Nanobody variants against a glutaredoxin-1-like protein

The target was the glutaredoxin-1-like protein from Psittaciformes.

Target sequence: MPDQLVENKIRCDKVTLFIERGCHYCRNAEEMLKKYNFVPGSLEVVDITQRKDVQDYLQQRTGQRTLPVVFIGRCCIGGLSDLQNVDCKLPRILQQIGALR

Starting nanobody, numbered sequentially along the chain: QVQLQESGGGLVQPGGSLRLSCAASGFTLDYYHLYWVRQAPEKGLEWVSTIRANGGSTYYKDSVKGRFTVSRDNAKNTLYLQMNSLKPEDAAQYYCAAERIDDGSYTEYRGQGTQVTVSS

Structure prediction before any mutation:
């Protein structure tokens, strides 16, 4: 069930951001992404604060021990620092996958 | 022409072993994160194993840990999945996938799959 929740949300034309409430890194990642004009449904922020099972699955699936966990398309790019590393290229990547208006 | 081609599936008894191969053509696997996923009838796509480009770190779904081993041979441009101690619940169509984000470009490839049947 935690695996189906995660796998059903990640898609090739979408950014999926898994977060925990009260996490500064998660807030920063969300702010970076929300600057863009996403097609409705192509940016999803998933709060898993109360879902330890989903957090454990994500760690198993991706190797990321902490939140946020960022998927661009079906690719886990990592956390905040990884998102920052592609920041200047984000408009191009997001256009390529069809996530922006 | 870019292609991922899986092979090595077949019929095996419970407790048996199979080795799946995923050969890439038209691109090199070196810089890609590689995955094995599987799909059984009436089930969604299920992640099985990952091998990352960076340092070759491997990850496994809990139900296959200790039984499955993922590896890559970059010289042969091939991804492998060694499956030991197979169980009926492992029966599925197995797909390999390659994904990469680099230089502002997103790339994803997936093969056509190979069938693994576990039965008595």
């Amino acid at each position: 069930m935690p695996d189906q929740l995660v796998e059903n949300k990640i898609r090739c034309d979408k950014v999926t951001l898994f977060i925990e409430r009260g996490c500064h890194y998660c807030r920063n990642a969300e702010e970076m992404l929300k600057k863009y004009n996403f097609v409705p449904g192509s940016l999803e922020v998933v709060d898993i604060t109360q879902r330890k099972d989903v957090q454990d699955y994500l760690q198993q699936r991706t190797g990321q021990r902490t939140l946020p966990v960022v998927f661009i398309g079906r690719c886990c790019i990592g956390g905040l620092s990884d998102l920052q590393n592609v920041d200047c290229k984000l408009p191009r990547i997001l256009q390529q996958i069809g996530a922006l208006r | 022409q870019v292609q991922l081609q899986e092979s090595g599936g077949g019929l095996v008894q419970p407790g048996g072993s199979l080795r799946l191969s995923c050969a890439a053509s038209g691109f090199t696997l070196d810089y890609y994160h590689l995955y094995w996923v599987r799909q059984a009838p009436e089930k969604g796509l299920e992640w099985v194993s990952t091998i990352r480009a960076n340092g070759g770190s491997t990850y496994y779904k809990d139900s296959v840990k200790g039984r499955f081993t993922v590896s890559r041979d970059n010289a042969k441009n091939t991804l492998y999945l060694q499956m030991n101690s197979l169980k009926p619940e492992d029966a599925a169509q197995y797909y390999c996938a390659a994904e990469r984000i680099d230089d502002g470009s997103y790339t994803e490839y997936r093969g056509q799959g190979t069938q693994v049947t576990v039965s008595s």

All structures were modelled, and the effects on binding were predicted from those models rather than measured.

The first step, R100F in the binder's CDR3, gave a much poorer predicted binder than the starting design. R100 had made no consistent contact with the target, and the phenylalanine variant could not be placed reliably, so the contacts did not explain the loss. The start remained the incumbent.

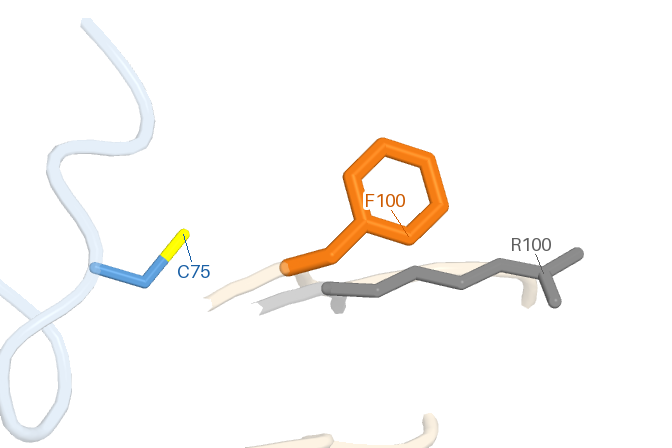
R100F near target C75, with the old side chain in gray, the new one in orange and the target in blue. These views use one predicted model apiece and draw its polar contacts as dashes; the text follows the consensus of the predictions, so the two can differ.

Combining R100G and S105G in CDR3 also made a much poorer predicted binder. S105 had only grazed target I93 and Q96, and no dependable complex emerged with the glycines. Since little direct contact was at stake, added loop flexibility was a possible cause, though neither replacement could be singled out.

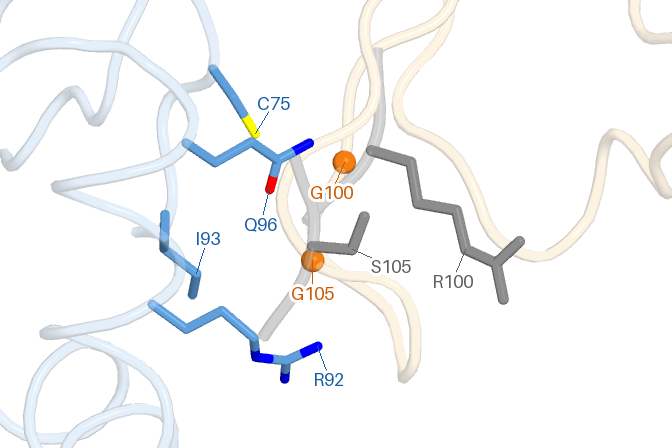
R100G and S105G with target C75, R92, I93 and Q96.

With G104F in CDR3, predicted binding was far poorer. G104 had lightly brushed the target's helical residues K89, R92, I93 and Q96, and the variant's position was uncertain. A bulky ring may not have fitted so near the helix, or the loop may have needed glycine's backbone freedom.

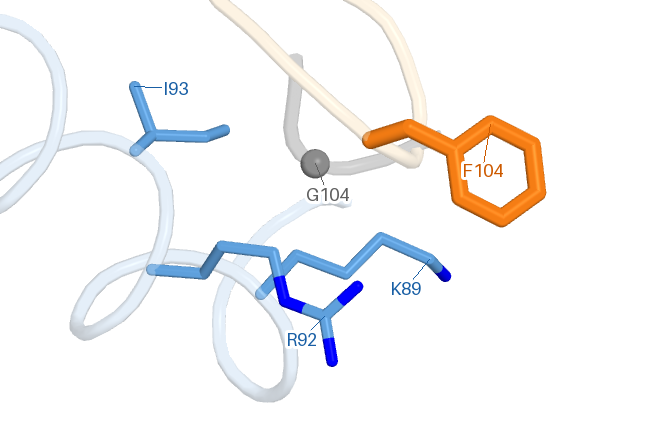
G104F with target K89, R92 and I93.

The next step paired T50Y in CDR2 with D103W in CDR3 and produced a much poorer predicted binder. T50 had made marginal contact with target R61, while D103 had formed a salt bridge with target K89 and a backbone hydrogen bond to R92. The new contacts could not be established. Tryptophan could not supply that charge pair, but the larger side chain at position 50 might also have contributed.

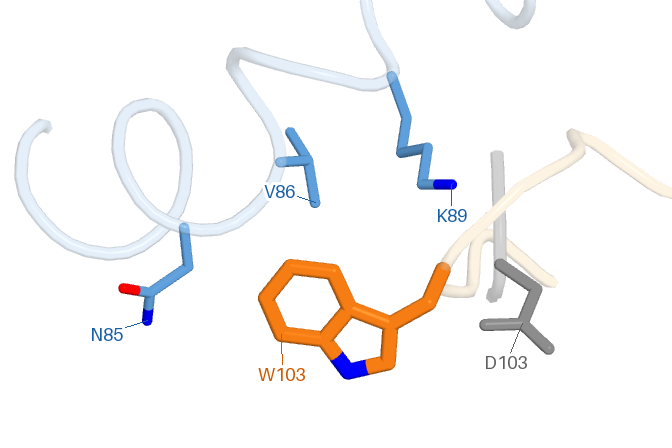
D103W with target N85, V86 and K89.

Y59T in CDR2, together with E108D in CDR3, yielded a poorer predicted binder. Y59 had rested against target T62 and G63, and E108 had formed a salt bridge with target R74. Both replacements shortened a contacting side chain, but without a trustworthy model of the complex, this step could not separate their effects.

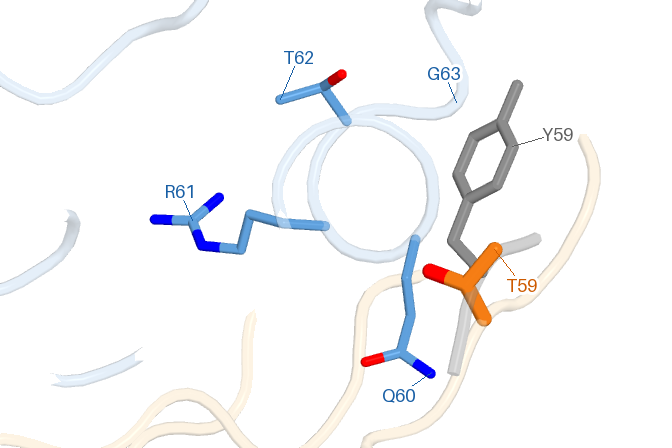
Y59T with target Q60, R61, T62 and G63.

The G104R variant was a far poorer predicted binder, and it settled into no clear arrangement. Arginine would have brought positive charge near target K89 and R92. However, neutral phenylalanine had fared similarly, so crowding or the loss of glycine's flexibility was the likelier shared explanation.

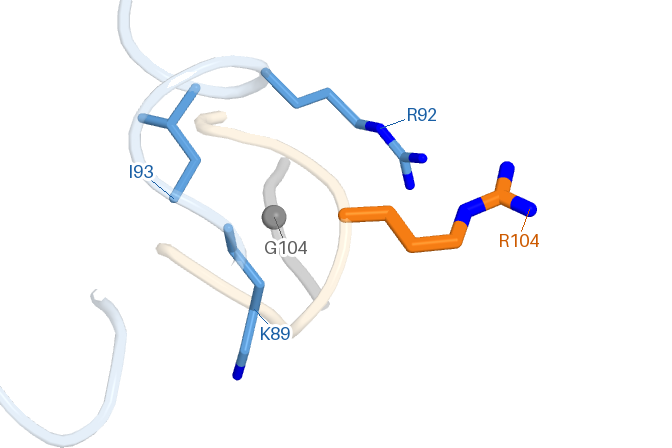
G104R with target K89, R92 and I93.

H33N in CDR1 and S105E in CDR3 together gave a better predicted binder, which became the incumbent. H33 had skimmed target C75, whereas N33 had no lasting contact. E105 touched target I93 and Q96 as lightly as serine had, and binder E99 lost its contact with target R74. These changes did not explain the gain. A negative charge might have suited the helix bearing target K89 and R92, but no new salt bridge appeared and neither replacement was tested alone.

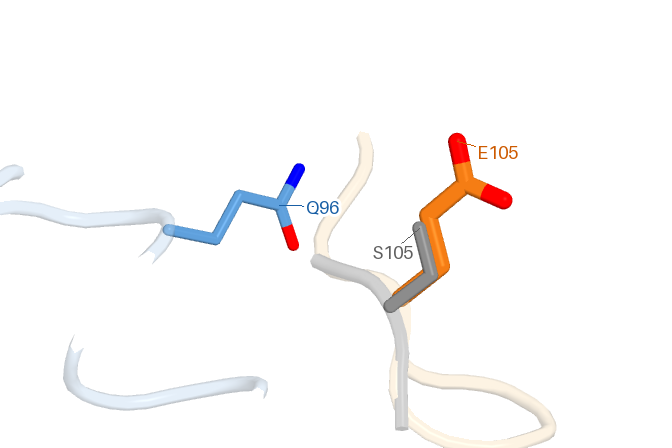
S105E with target Q96.

On this new background, E108L made a much poorer predicted binder. In CDR3, E108 had lain against target loop residue R74 and paired with its charge, while the leucine variant could not be positioned with confidence. Leucine offered similar bulk without the carboxylate, suggesting that the salt bridge mattered.

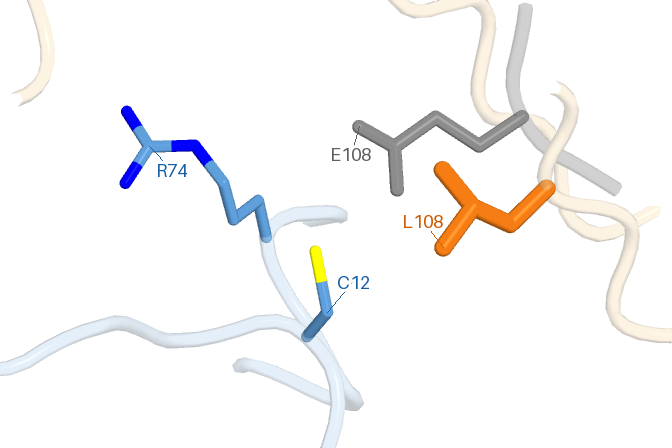
E108L with target C12 and R74.

Predicted binding was also far poorer after Y106S in CDR3. The tyrosine had fitted against target G73, C75 and I97, hydrogen-bonded to the backbone of R74, and made a backbone hydrogen bond to Q96. No reliable interface remained with serine, which was probably too small to cover that surface or place its hydroxyl where tyrosine's had been.

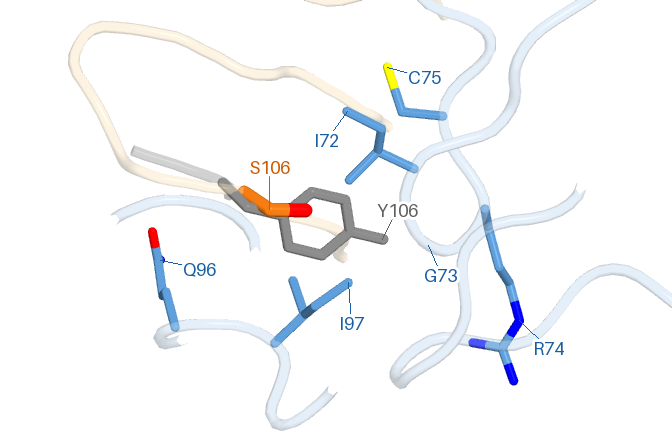
Y106S with target I72, G73, R74, C75, Q96 and I97.

E108D alone left predicted binding about unchanged and was not carried forward. Aspartate kept the salt bridge with target R74 but gave up glutamate's packing there. Elsewhere, binder Y35 gained contact with target R61, and binder E99 with R74. Charge therefore seemed more important than length at position 108. The result also pointed to Y59T as the likelier cause of the earlier paired loss, although the background had since changed.

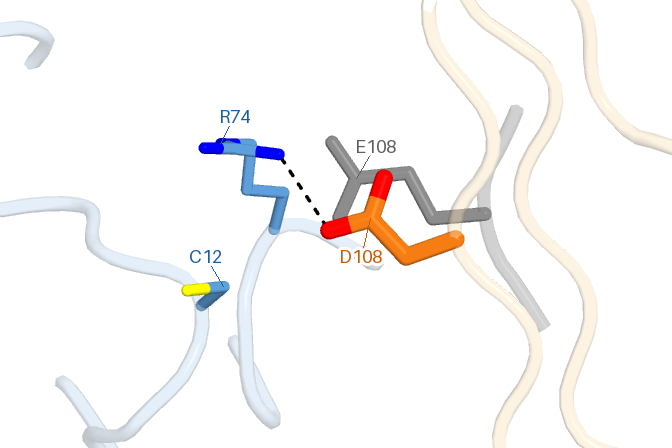
E108D with target C12 and R74.

The replacement D103Y resulted in a much poorer predicted binder. The incumbent's D103 had formed a salt bridge with target K89, and the tyrosine variant had no well-defined binding mode. As with the pair containing D103W, an aromatic ring had displaced an acid, which suggested that this part of CDR3 was better served by a small, negatively charged partner for the lysine.

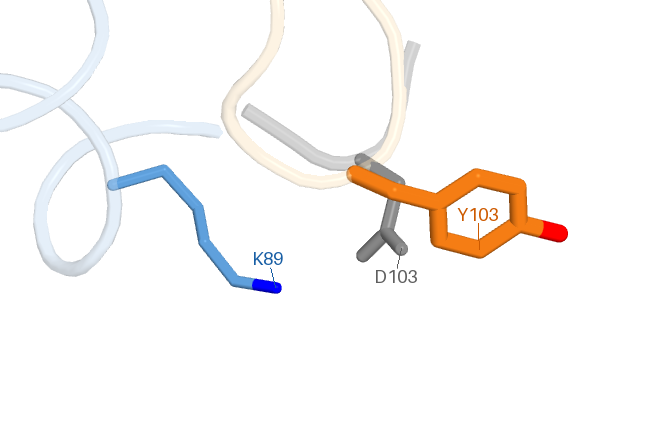
D103Y with target K89.

Reversing a charge with E108R gave a far poorer predicted binder. The variant's contacts were unresolved, but arginine would have faced target R74 with a like charge where glutamate had formed a salt bridge. Taken with the leucine and aspartate results, this supported a need for an acid at position 108.

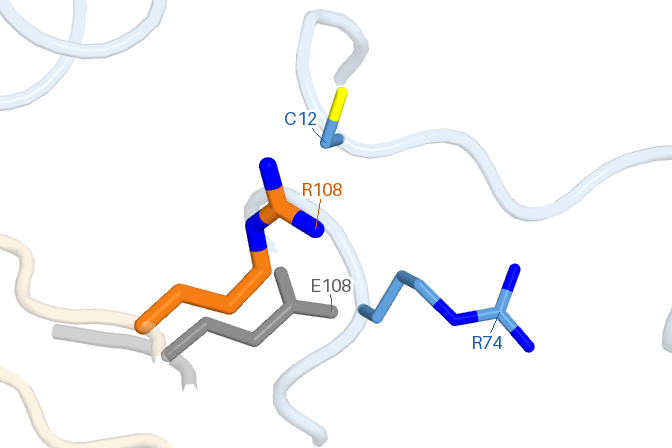
E108R with target C12 and R74.

I101M in CDR3 led to a much poorer predicted binder. I101 had nestled against the target's strand residues I72 and C75, and no convincing placement was found with methionine. Both side chains are hydrophobic, so the site appeared to favor isoleucine's compact, branched shape over a longer, more flexible chain.

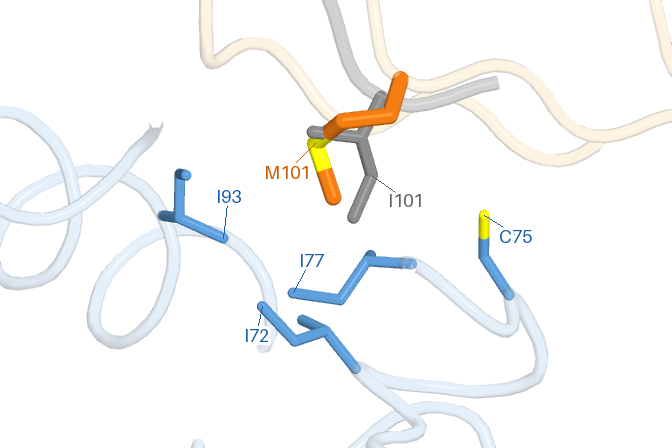
I101M with target I72, C75, I77 and I93.

The step D30S, in CDR1, produced a better predicted binder and joined H33N and S105E in the incumbent. Neither aspartate nor serine engaged the target consistently, so the contacts offered no explanation. An indirect effect on loop shape or overall charge was possible.

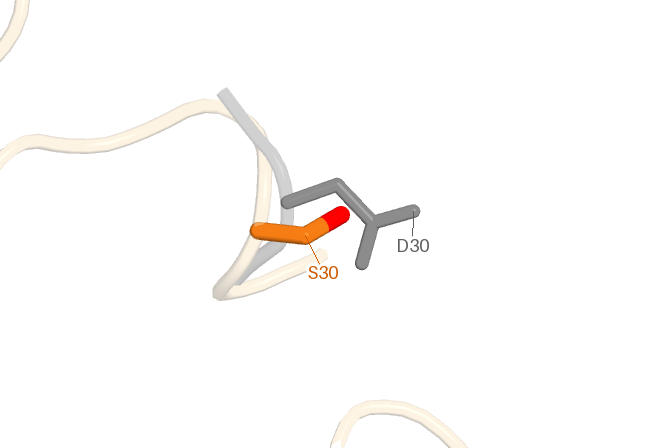
D30S, with no target residue close enough to be drawn.

With E99V in CDR3, the design was a much better predicted binder and became the incumbent. E99 had touched target C75 and hydrogen-bonded to its backbone. Valine gave up that bond but sat against both R74 and C75. Binder I101 also reached target I93, and framework L45 gained a backbone hydrogen bond to target Q4, while binder R52 lost its hydrogen bond to the backbone of target T62. A small hydrophobic side chain may have suited this surface by avoiding the cost of partly burying a charge, and the distant changes suggested a shift in how the nanobody was seated.

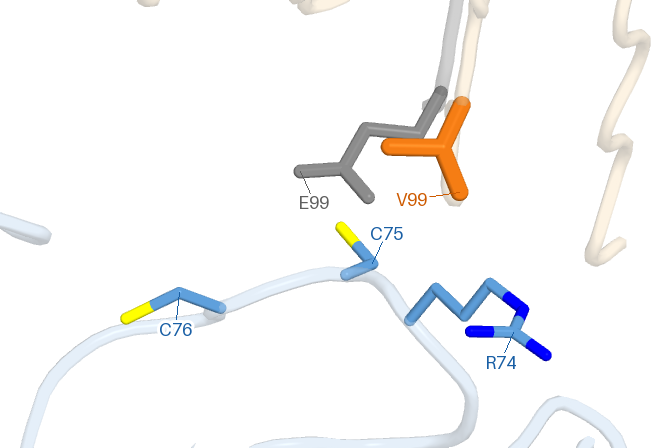
E99V with target R74, C75 and C76.

Y106F made a much poorer predicted binder than that incumbent. Y106 had contacted target G73 and I97 while keeping its hydrogen bonds with R74 and Q96, and the phenylalanine complex could not be modelled reliably. Only the hydroxyl had been removed, implicating its bond to the R74 backbone. Alongside Y106S, this suggested that the site needed a hydroxyl held at the reach of an aromatic ring.

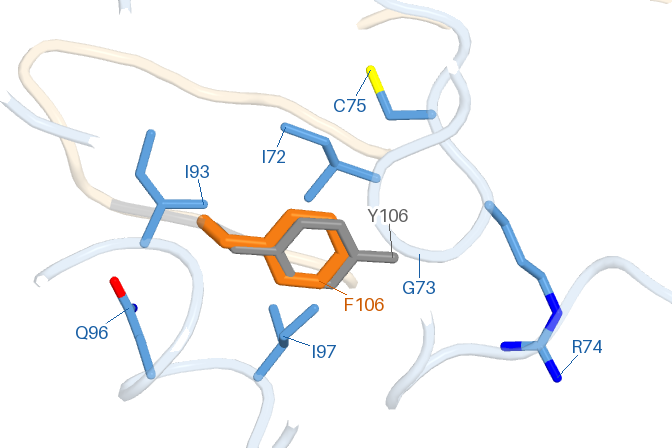
Y106F with target I72, G73, R74, C75, I93, Q96 and I97.

The best design overall carried D30S, H33N, E99V and S105E. It was a much better predicted binder than the start, with a confidently modelled interface.

Final sequence: QVQLQESGGGLVQPGGSLRLSCAASGFTLSYYNLYWVRQAPEKGLEWVSTIRANGGSTYYKDSVKGRFTVSRDNAKNTLYLQMNSLKPEDAAQYYCAAVRIDDGEYTEYRGQGTQVTVSS

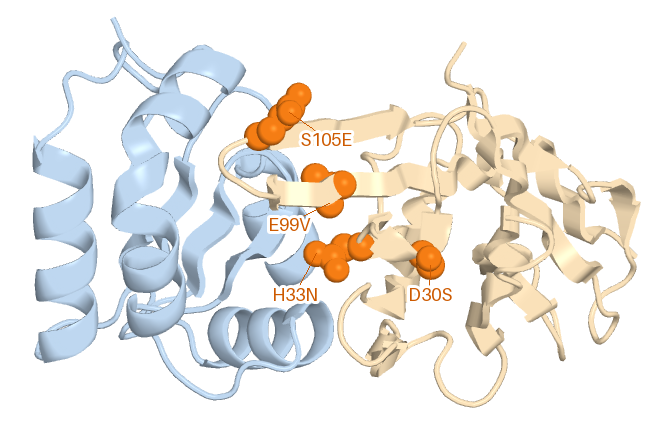
The whole final complex, with the target in pale blue, the binder in pale orange and the side chains that differ from the start as orange spheres.

Against this target, the predictions favored a CDR3 combining close hydrophobic fit with specific polar partners. Branched V99 and I101 covered target I72, R74, C75 and I93, and Y106 supplied both a ring against target G73 and I97 and a hydrogen bond to the R74 backbone. Acids were favored at binder positions 103 and 108, opposite target K89 and R74, with either glutamate or aspartate serving at 108. Binder S30 and the N33 and E105 pair were favored for reasons the contacts left open.

Outside CDR3, the binder's aromatic W47 lay against target Y57, Q60 and R61, and its Y59 against T62 and G63. Framework K61 formed a salt bridge with target D3, while L45 and D62 made backbone hydrogen bonds to target Q4 and Q60. Of these binder positions, only 59 was varied, and never alone. Binder E46 and R110 remained near like charges on target D3 and R74, with untested consequences.

The predictions favored keeping R100 and G104 despite their sparse contacts. They weighed against bulk at 104, methionine at 101, serine or phenylalanine at 106, and loss of the negative charge at 103 or 108.